# Recognizing a Loop of Small Residues: An Antibody Fv Against Mercuric Reductase

A surface rich in glycine, serine and cysteine poses a problem for recognition, because it offers few large side chains to grip. Such a site, formed by loops and adjoining helices on a domain of bacterial mercuric reductase, was the target of this antibody Fv.

Target sequence: MTIELTVSGMSCGGCAASLQKALLAQPAVSTASVDFASSKAVIESELSKAELIALIEAKGFSAS

Starting Fv: VH: QVQLVQSGAEVKKPGASVKVSCKAFGYTFTKDVLHWVRQAPGQGLEWVGWIDPETGVTNYAQKFQGRVTMTRDTSISTAYMELSRLRSDDTAVYYCARVDAERAYTDIWGQGTMVTVSS VL: DIQMTQSPSSVSASVGDRVTIACRASESVDDYLNWYQQRPGKAPQLLIYAADNLESGVPSRFSGSGSGTDFTLTINSLQPEDFATYYCQQDYDSRLTFGGGTKLEIK

Co-folded model of the target and the binder:
Amino acid sequence: MTIELTVSGMSCGGCAASLQKALLAQPAVSTASVDFASSKAVIESELSKAELIALIEAKGFSAS
Amino acid sequence: QVQLVQSGAEVKKPGASVKVSCKAFGYTFTKDVLHWVRQAPGQGLEWVGWIDPETGVTNYAQKFQGRVTMTRDTSISTAYMELSRLRSDDTAVYYCARVDAERAYTDIWGQGTMVTVSS
Amino acid sequence: DIQMTQSPSSVSASVGDRVTIACRASESVDDYLNWYQQRPGKAPQLLIYAADNLESGVPSRFSGSGSGTDFTLTINSLQPEDFATYYCQQDYDSRLTFGGGTKLEIK
């Protein structure tokens, strides 16, 4: 299942790359793409929207 | 020319609050995340938090959680940091600094606002 | 949070000397490490971004190197205007953290 989230707080040079790496480190995530300029995360996983938001918030961002 | 201009120095007593302003010039205010960073006299740089001016979303350093509030007024391109229940070790210069949305690096800093907390 | 350890805390050197400042991160930050120069009474200014890229207008005597956890700022042929404090800052996590600073004093 693919979920697109808008991410707030792209506040550092490594923010998109580090978030993408953290999402891909999750066993339930098969693909993840985080784009700084558009502030979008596109994630294919077995996780719910709420679970994905919680992961993103654990990295210091906000998602919706 | 890109510039951040901060409000003037403040002297406060312990237990009071202070609100520092940071007005942006020369760029689209809502596109660039703003960091707040402080520096106690003779000490290093300490991150306080960031605000995303487009959404109003914030993230605060744990040490300031519950005492700091960051807001903005997009109509006047101005960000604010309010710190409450001040104590003497909050004495510092407070900086705002923007992240260039094109390059993703913190490149422009305000001139700083000295906040002195003394009894 | 990612902790940044910077050494030395101060250094005294002569004009023309080569100065090296070290910065260590508590976990890998890849190459997302910035260096700032702060002159007395002034705001910090970006000097180097992404470990080894000079910001526009920065003299070529400044260079950065490293990746992962260990980073170095080098100033070749120290000039009188280089009297300042230098800070590293990890740029990998949005919750920014800085090194403790290195105060460079000119003999």

Nothing was tested in an assay; every structure and every effect on binding was a model's prediction. Binder residues are marked heavy or light, and unmarked residues belong to the target. Numbering runs sequentially along each chain and follows no antibody convention.

At the start, the heavy chain gathered around S11 and reached G13, F36 and G60, while the light chain met C12, G13, G14 and the helix bearing S18 and K21. In each round, a script mutated the best design so far, called the incumbent.

## 1. Heavy V99N and light S94L

Heavy V99N with light S94L was predicted to favor complex formation, and the pair was carried forward. In CDR-H3, valine had only rested against S11, whereas asparagine also hydrogen-bonded to its backbone. In CDR-L3, a serine that grazed the site became a leucine that lay against G60 and F61 and bonded to S11 through its own backbone. Either gain might have outweighed the lost salt bridge between light D30 and K21.

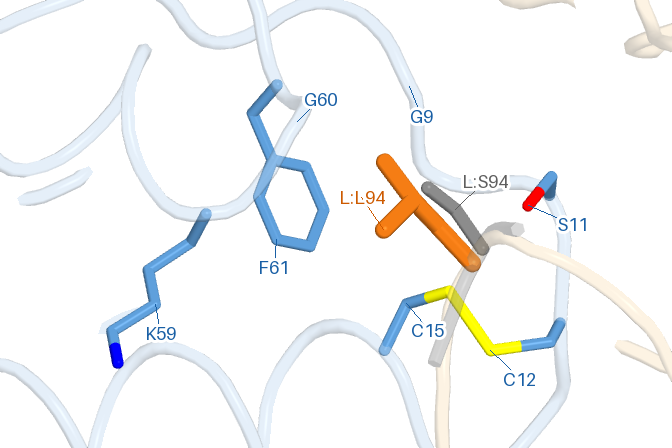
Light S94L near S11, G60 and F61, with the old side chain gray, the new one orange and target residues blue. Here and below, any dashes link polar atoms that lie close in one sampled model; only those that persist from model to model count as bonds in the text.

## 2. Heavy V33Y and light R95P

With heavy V33Y and light R95P present, the modelled hold on the target tightened, and both were kept. The CDR-H1 tyrosine preserved valine's contact with S11 and extended to G9, hydrogen-bonding to its backbone. Neither residue at light 95 made steady contact, but proline may have shaped CDR-L3, where light D93 gained a hydrogen bond to S18. Heavy-chain contacts with S8 were lost.

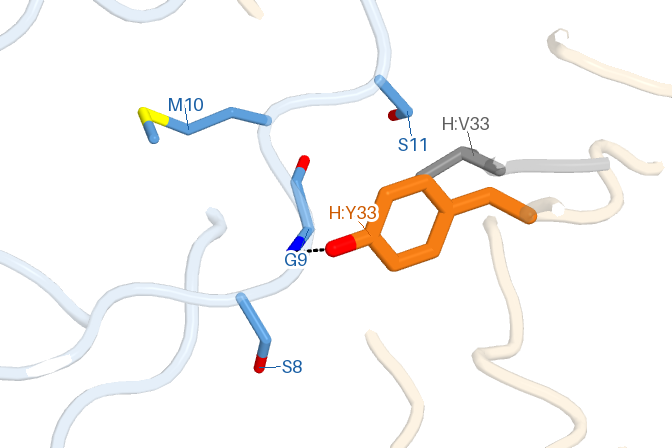
Heavy V33Y beside S8, G9, M10 and S11.

## 3. Light D91Y, Y92L and D93R

The variant with light D91Y, Y92L and D93R was predicted to be far less able to bind, and was discarded. The original residues had hydrogen-bonded to G13, G14 and S18 and formed a salt bridge with K59. No reliable pose emerged for the variant. Tyrosine may have crowded the turn at G13, and arginine may have repelled K59.

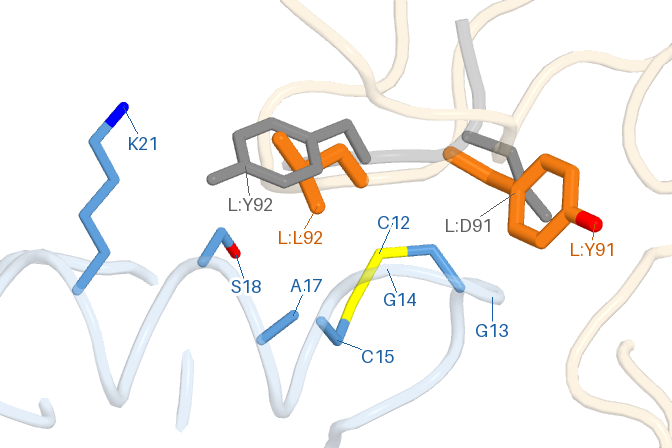
Light Y92L and D91Y, laid onto the earlier design's pose, near C12, G13, G14 and S18.

## 4. Heavy A104L

The prediction for heavy A104L was weaker binding, so the incumbent stood. The larger CDR-H3 residue retained the backbone bond to G13 and the contact with F36, and also touched S11 and C12. However, heavy Y33 let go of G9, and heavy N99 no longer packed against S11. In this setting, leucine seemed to gain its contacts at its neighbors' expense.

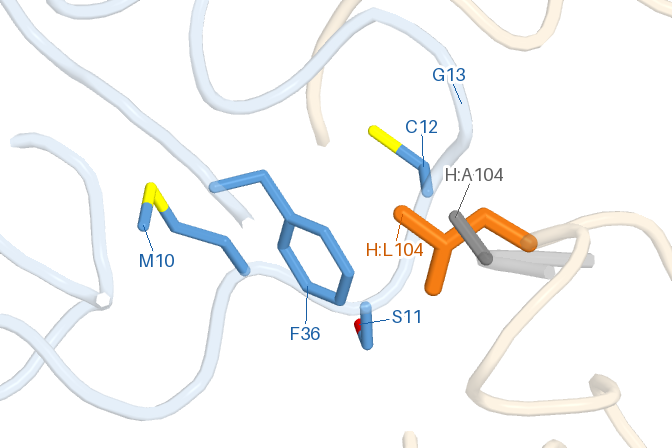
Heavy A104L among S11, C12, G13 and F36.

## 5. Heavy N59D and light Y92V

Heavy N59D with light Y92V made little difference to computed binding, and neither was adopted. Aspartate in CDR-H2 lay against G60 as asparagine had. Valine only brushed the helix, giving up the packing and backbone bond that light Y92 had made with S18. New contacts from heavy Y33 to S8 and heavy Y105 to G13 may have compensated.

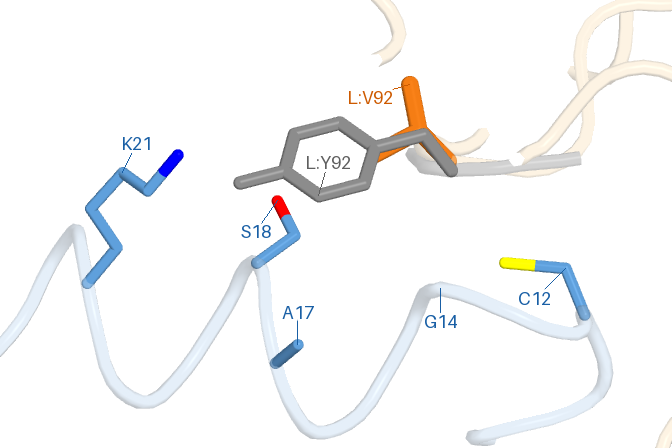
Light Y92V facing G14, A17, S18 and K21.

## 6. Light D91N

The predicted affinity of the light D91N variant sank below the incumbent's, and it was set aside. Asparagine removed a negative charge but reproduced aspartate's contact with C12 and its hydrogen bonds to G13 and G14. Elsewhere, heavy H35 lost its packing against S11, while contacts with C12 and G60 were gained. These shifts did not clearly explain the decline.

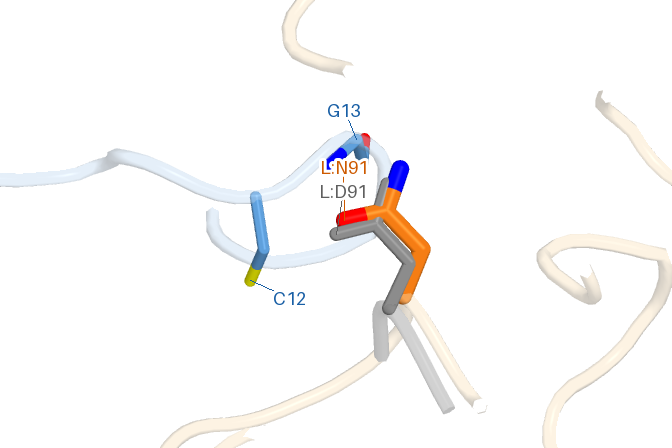
Light D91N next to C12 and G13.

## 7. Heavy Y33E and light D93S

Heavy Y33E with light D93S was expected to disfavor complex formation, and the pair was dropped. Glutamate scarcely met M10 and S11 and lacked tyrosine's bond to G9. Serine surrendered aspartate's hydrogen bond to S18 and, being uncharged, could not replace the salt bridge with K59. Heavy A104 also lost its backbone bond to G13, so the cost could not be assigned to one site.

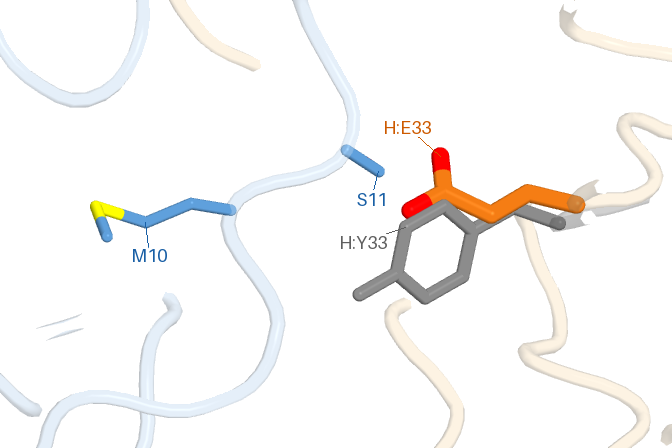
Heavy Y33E near M10 and S11, with the old binder laid onto the new pose.

## 8. Heavy D32H, heavy A104L and light D91N

With heavy D32H, heavy A104L and light D91N all present, the predicted hold tightened, and this variant became the incumbent. Heavy 32, in CDR-H1, made no steady contact before or after. Heavy L104 settled against S11, C12 and F36 without alanine's backbone bond to G13, and light N91 preserved aspartate's contacts. Heavy W50 gained a hydrogen bond to S11 and heavy N59 one to G60, while heavy Y33 released G9.

Two of these mutations had each been unfavorable alone. They may have accommodated one another, or the histidine may have altered their surroundings. In either case, the single mutations were a poor guide to the combination.

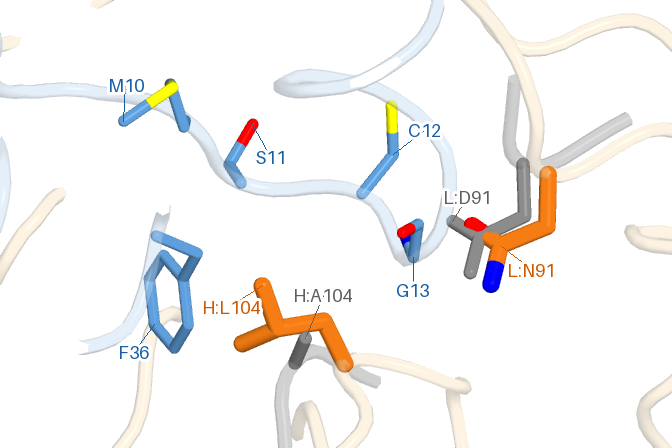
Light D91N and heavy A104L around S11, C12, G13 and F36.

## 9. Heavy W50H, heavy E102Y and light Y92N

Heavy W50H, heavy E102Y and light Y92N left the modelled Fv much less able to bind, and were rejected. Histidine kept tryptophan's contacts with G9 and S11, and heavy 102 still only skimmed F36. The clearest change came at light 92, where asparagine lost the ring's packing along G14, A17 and S18 and the backbone bond to C15. Light D93 also parted from K59, suggesting that CDR-L3 had loosened from the helices.

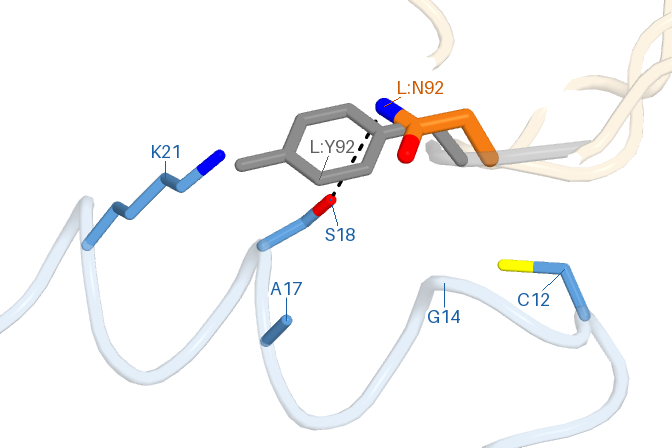
Light Y92N opposite G14, A17 and S18.

## 10. Heavy L104T

The expectation for heavy L104T was weaker binding, and leucine stayed. Threonine still touched C12 and F36 and added a hydrogen bond to the G13 backbone, but it no longer packed against S11. Heavy Y33 regained its bond to G9. In this background, leucine's larger nonpolar surface was apparently worth more than the added hydrogen bonds.

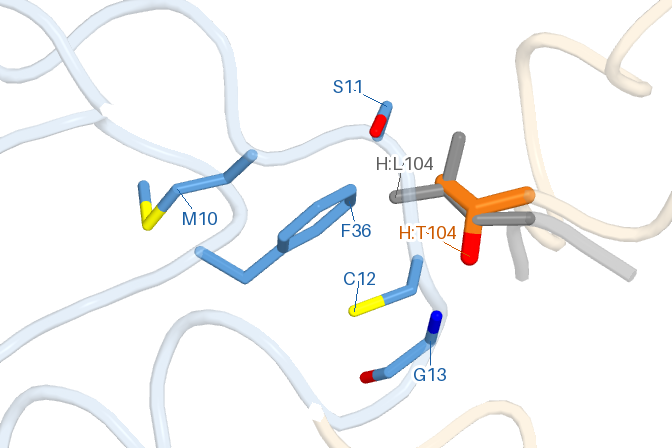
Heavy L104T beside S11, C12, G13 and F36.

## 11. Heavy H35S, heavy L104F and light N91Y

Heavy H35S, heavy L104F and light N91Y severely impaired predicted binding, and none was retained. Heavy H35 had only grazed S11, but heavy L104 and light N91 had both lain against C12. The variant could not be placed with confidence. Two aromatic rings may have been too bulky for the space around that cysteine.

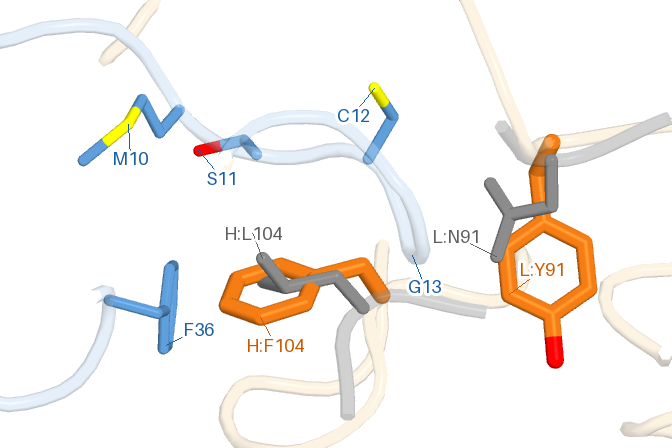
Heavy L104F and light N91Y with S11, C12, G13 and F36.

## 12. Heavy T106I

The computed affinity of the heavy T106I variant rose above the incumbent's, and the mutation was carried forward. Neither threonine nor isoleucine at this CDR-H3 position steadily touched the target. Nearby, heavy L104 gained a backbone bond to G13, while light N91 lost one of its bonds to G13 and light L96 left C12. An indirect effect on loop shape was plausible, although the contacts did not establish it.

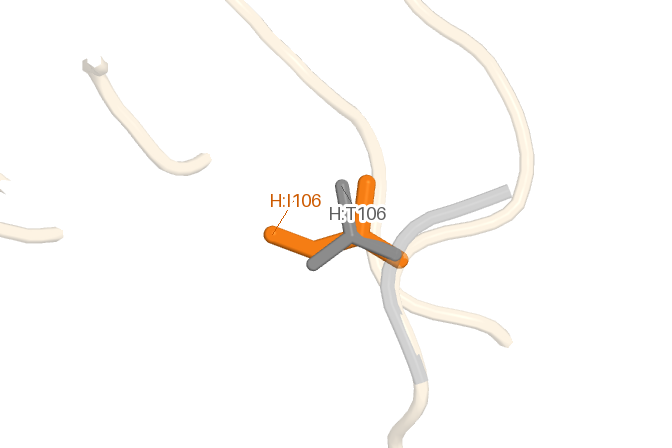
Heavy T106I, with no target residue close enough to be drawn.

## 13. Light N91T, Y92E and D93Y

Light N91T, Y92E and D93Y were predicted to disfavor complex formation strongly, and the incumbent remained. The replaced segment had bonded to G13, G14, C15 and S18 and paired with K59. Its successor had no dependable pose. Removing both the ring along the helix and the charge beside K59 may have unseated the loop, and the branched threonine may have contributed.

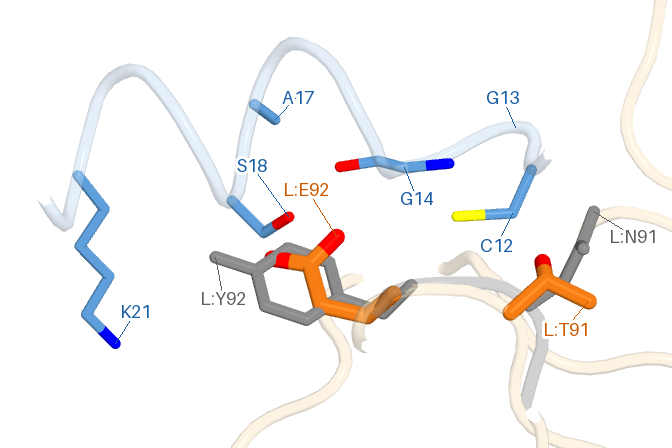
Light Y92E and N91T, laid onto the earlier design's pose, near G13, G14, A17 and S18.

## 14. Heavy N99Y and light Y92F

With heavy N99Y and light Y92F present, the modelled hold loosened greatly, and both were discarded. Phenylalanine reproduced the contacts of light Y92. Heavy Y99, by contrast, traded asparagine's bond to the S11 backbone for one to C12 and pressed against both residues. Heavy W50 lost its hydrogen bond to S11, and heavy L104 its packing there. Crowding at heavy 99 seemed the likelier cause, though it was not tested alone.

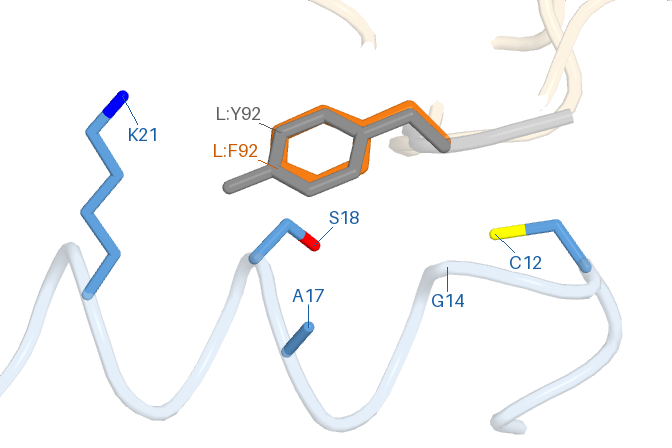
Light Y92F alongside G14, A17 and S18.

## 15. Heavy Y33F and light Y92L

The variant with heavy Y33F and light Y92L was expected to be far less able to bind, and was not adopted. Phenylalanine lay against G9 and S11 but had no hydroxyl to offer the G9 backbone. Leucine retained the contact with G14 and the backbone bond to C15, yet lost A17 and S18. Either loss, or both, could have accounted for the fall.

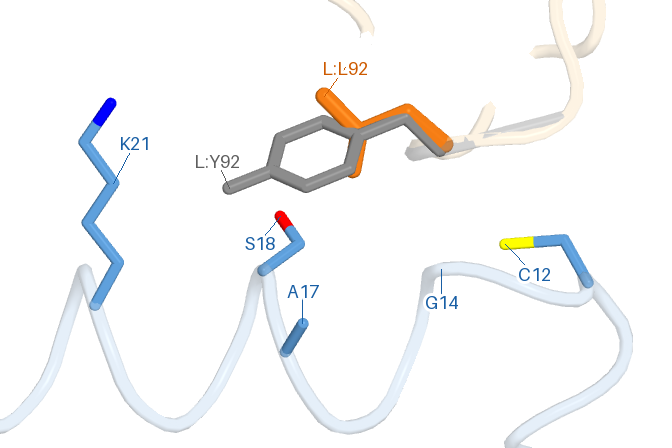
Light Y92L near G14, A17, S18 and K21.

## The resulting design and the demands of the site

The best design was the incumbent from round 12, predicted to bind far better than the starting Fv. It carried heavy D32H, V33Y, V99N, A104L and T106I, together with light D91N, S94L and R95P.

Final Fv: VH: QVQLVQSGAEVKKPGASVKVSCKAFGYTFTKHYLHWVRQAPGQGLEWVGWIDPETGVTNYAQKFQGRVTMTRDTSISTAYMELSRLRSDDTAVYYCARNDAERLYIDIWGQGTMVTVSS VL: DIQMTQSPSSVSASVGDRVTIACRASESVDDYLNWYQQRPGKAPQLLIYAADNLESGVPSRFSGSGSGTDFTLTINSLQPEDFATYYCQQNYDLPLTFGGGTKLEIK

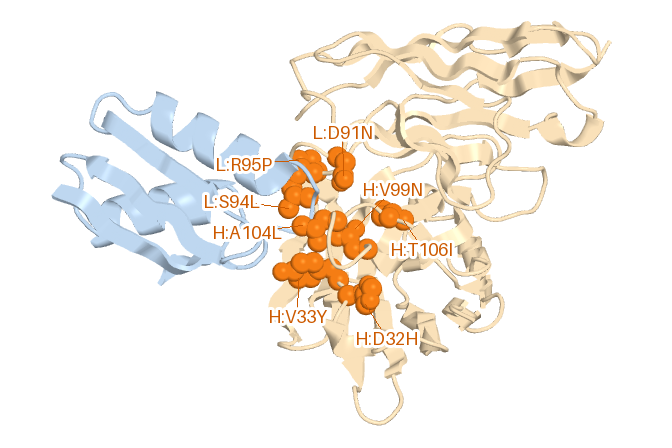
The whole final complex, with the target pale blue, the binder pale orange and side chains that differ from the start as orange spheres.

The predictions favored a binder that hydrogen-bonded to the target's exposed backbone and packed closely around S11 and C12. On the heavy chain, this meant a hydroxyl-bearing ring at 33 for G9, tryptophan at 50 for S11, and compact amides at 99 and 59 for the S11 and G60 backbones, although aspartate appeared tolerable at 59. Leucine at heavy 104 covered S11, C12 and F36, but was favored only alongside other mutations.

On the light chain, they favored aspartate or asparagine at 91 against C12, G13 and G14, aspartate at 93 for S18 and K59, and leucine at 94 beside C12 and C15. Light Y32 lay over G13 and G14, and light Y92 ran along the helix, although valine there was tolerated in one pairing.

The predictions argued against combinations that placed aromatic rings at light 91, heavy 99 or heavy 104, removed the acid at light 93, or replaced the tyrosine at heavy 33. Added contacts alone did not ensure better predicted binding, and a residue outside the interface, such as heavy I106, could still matter.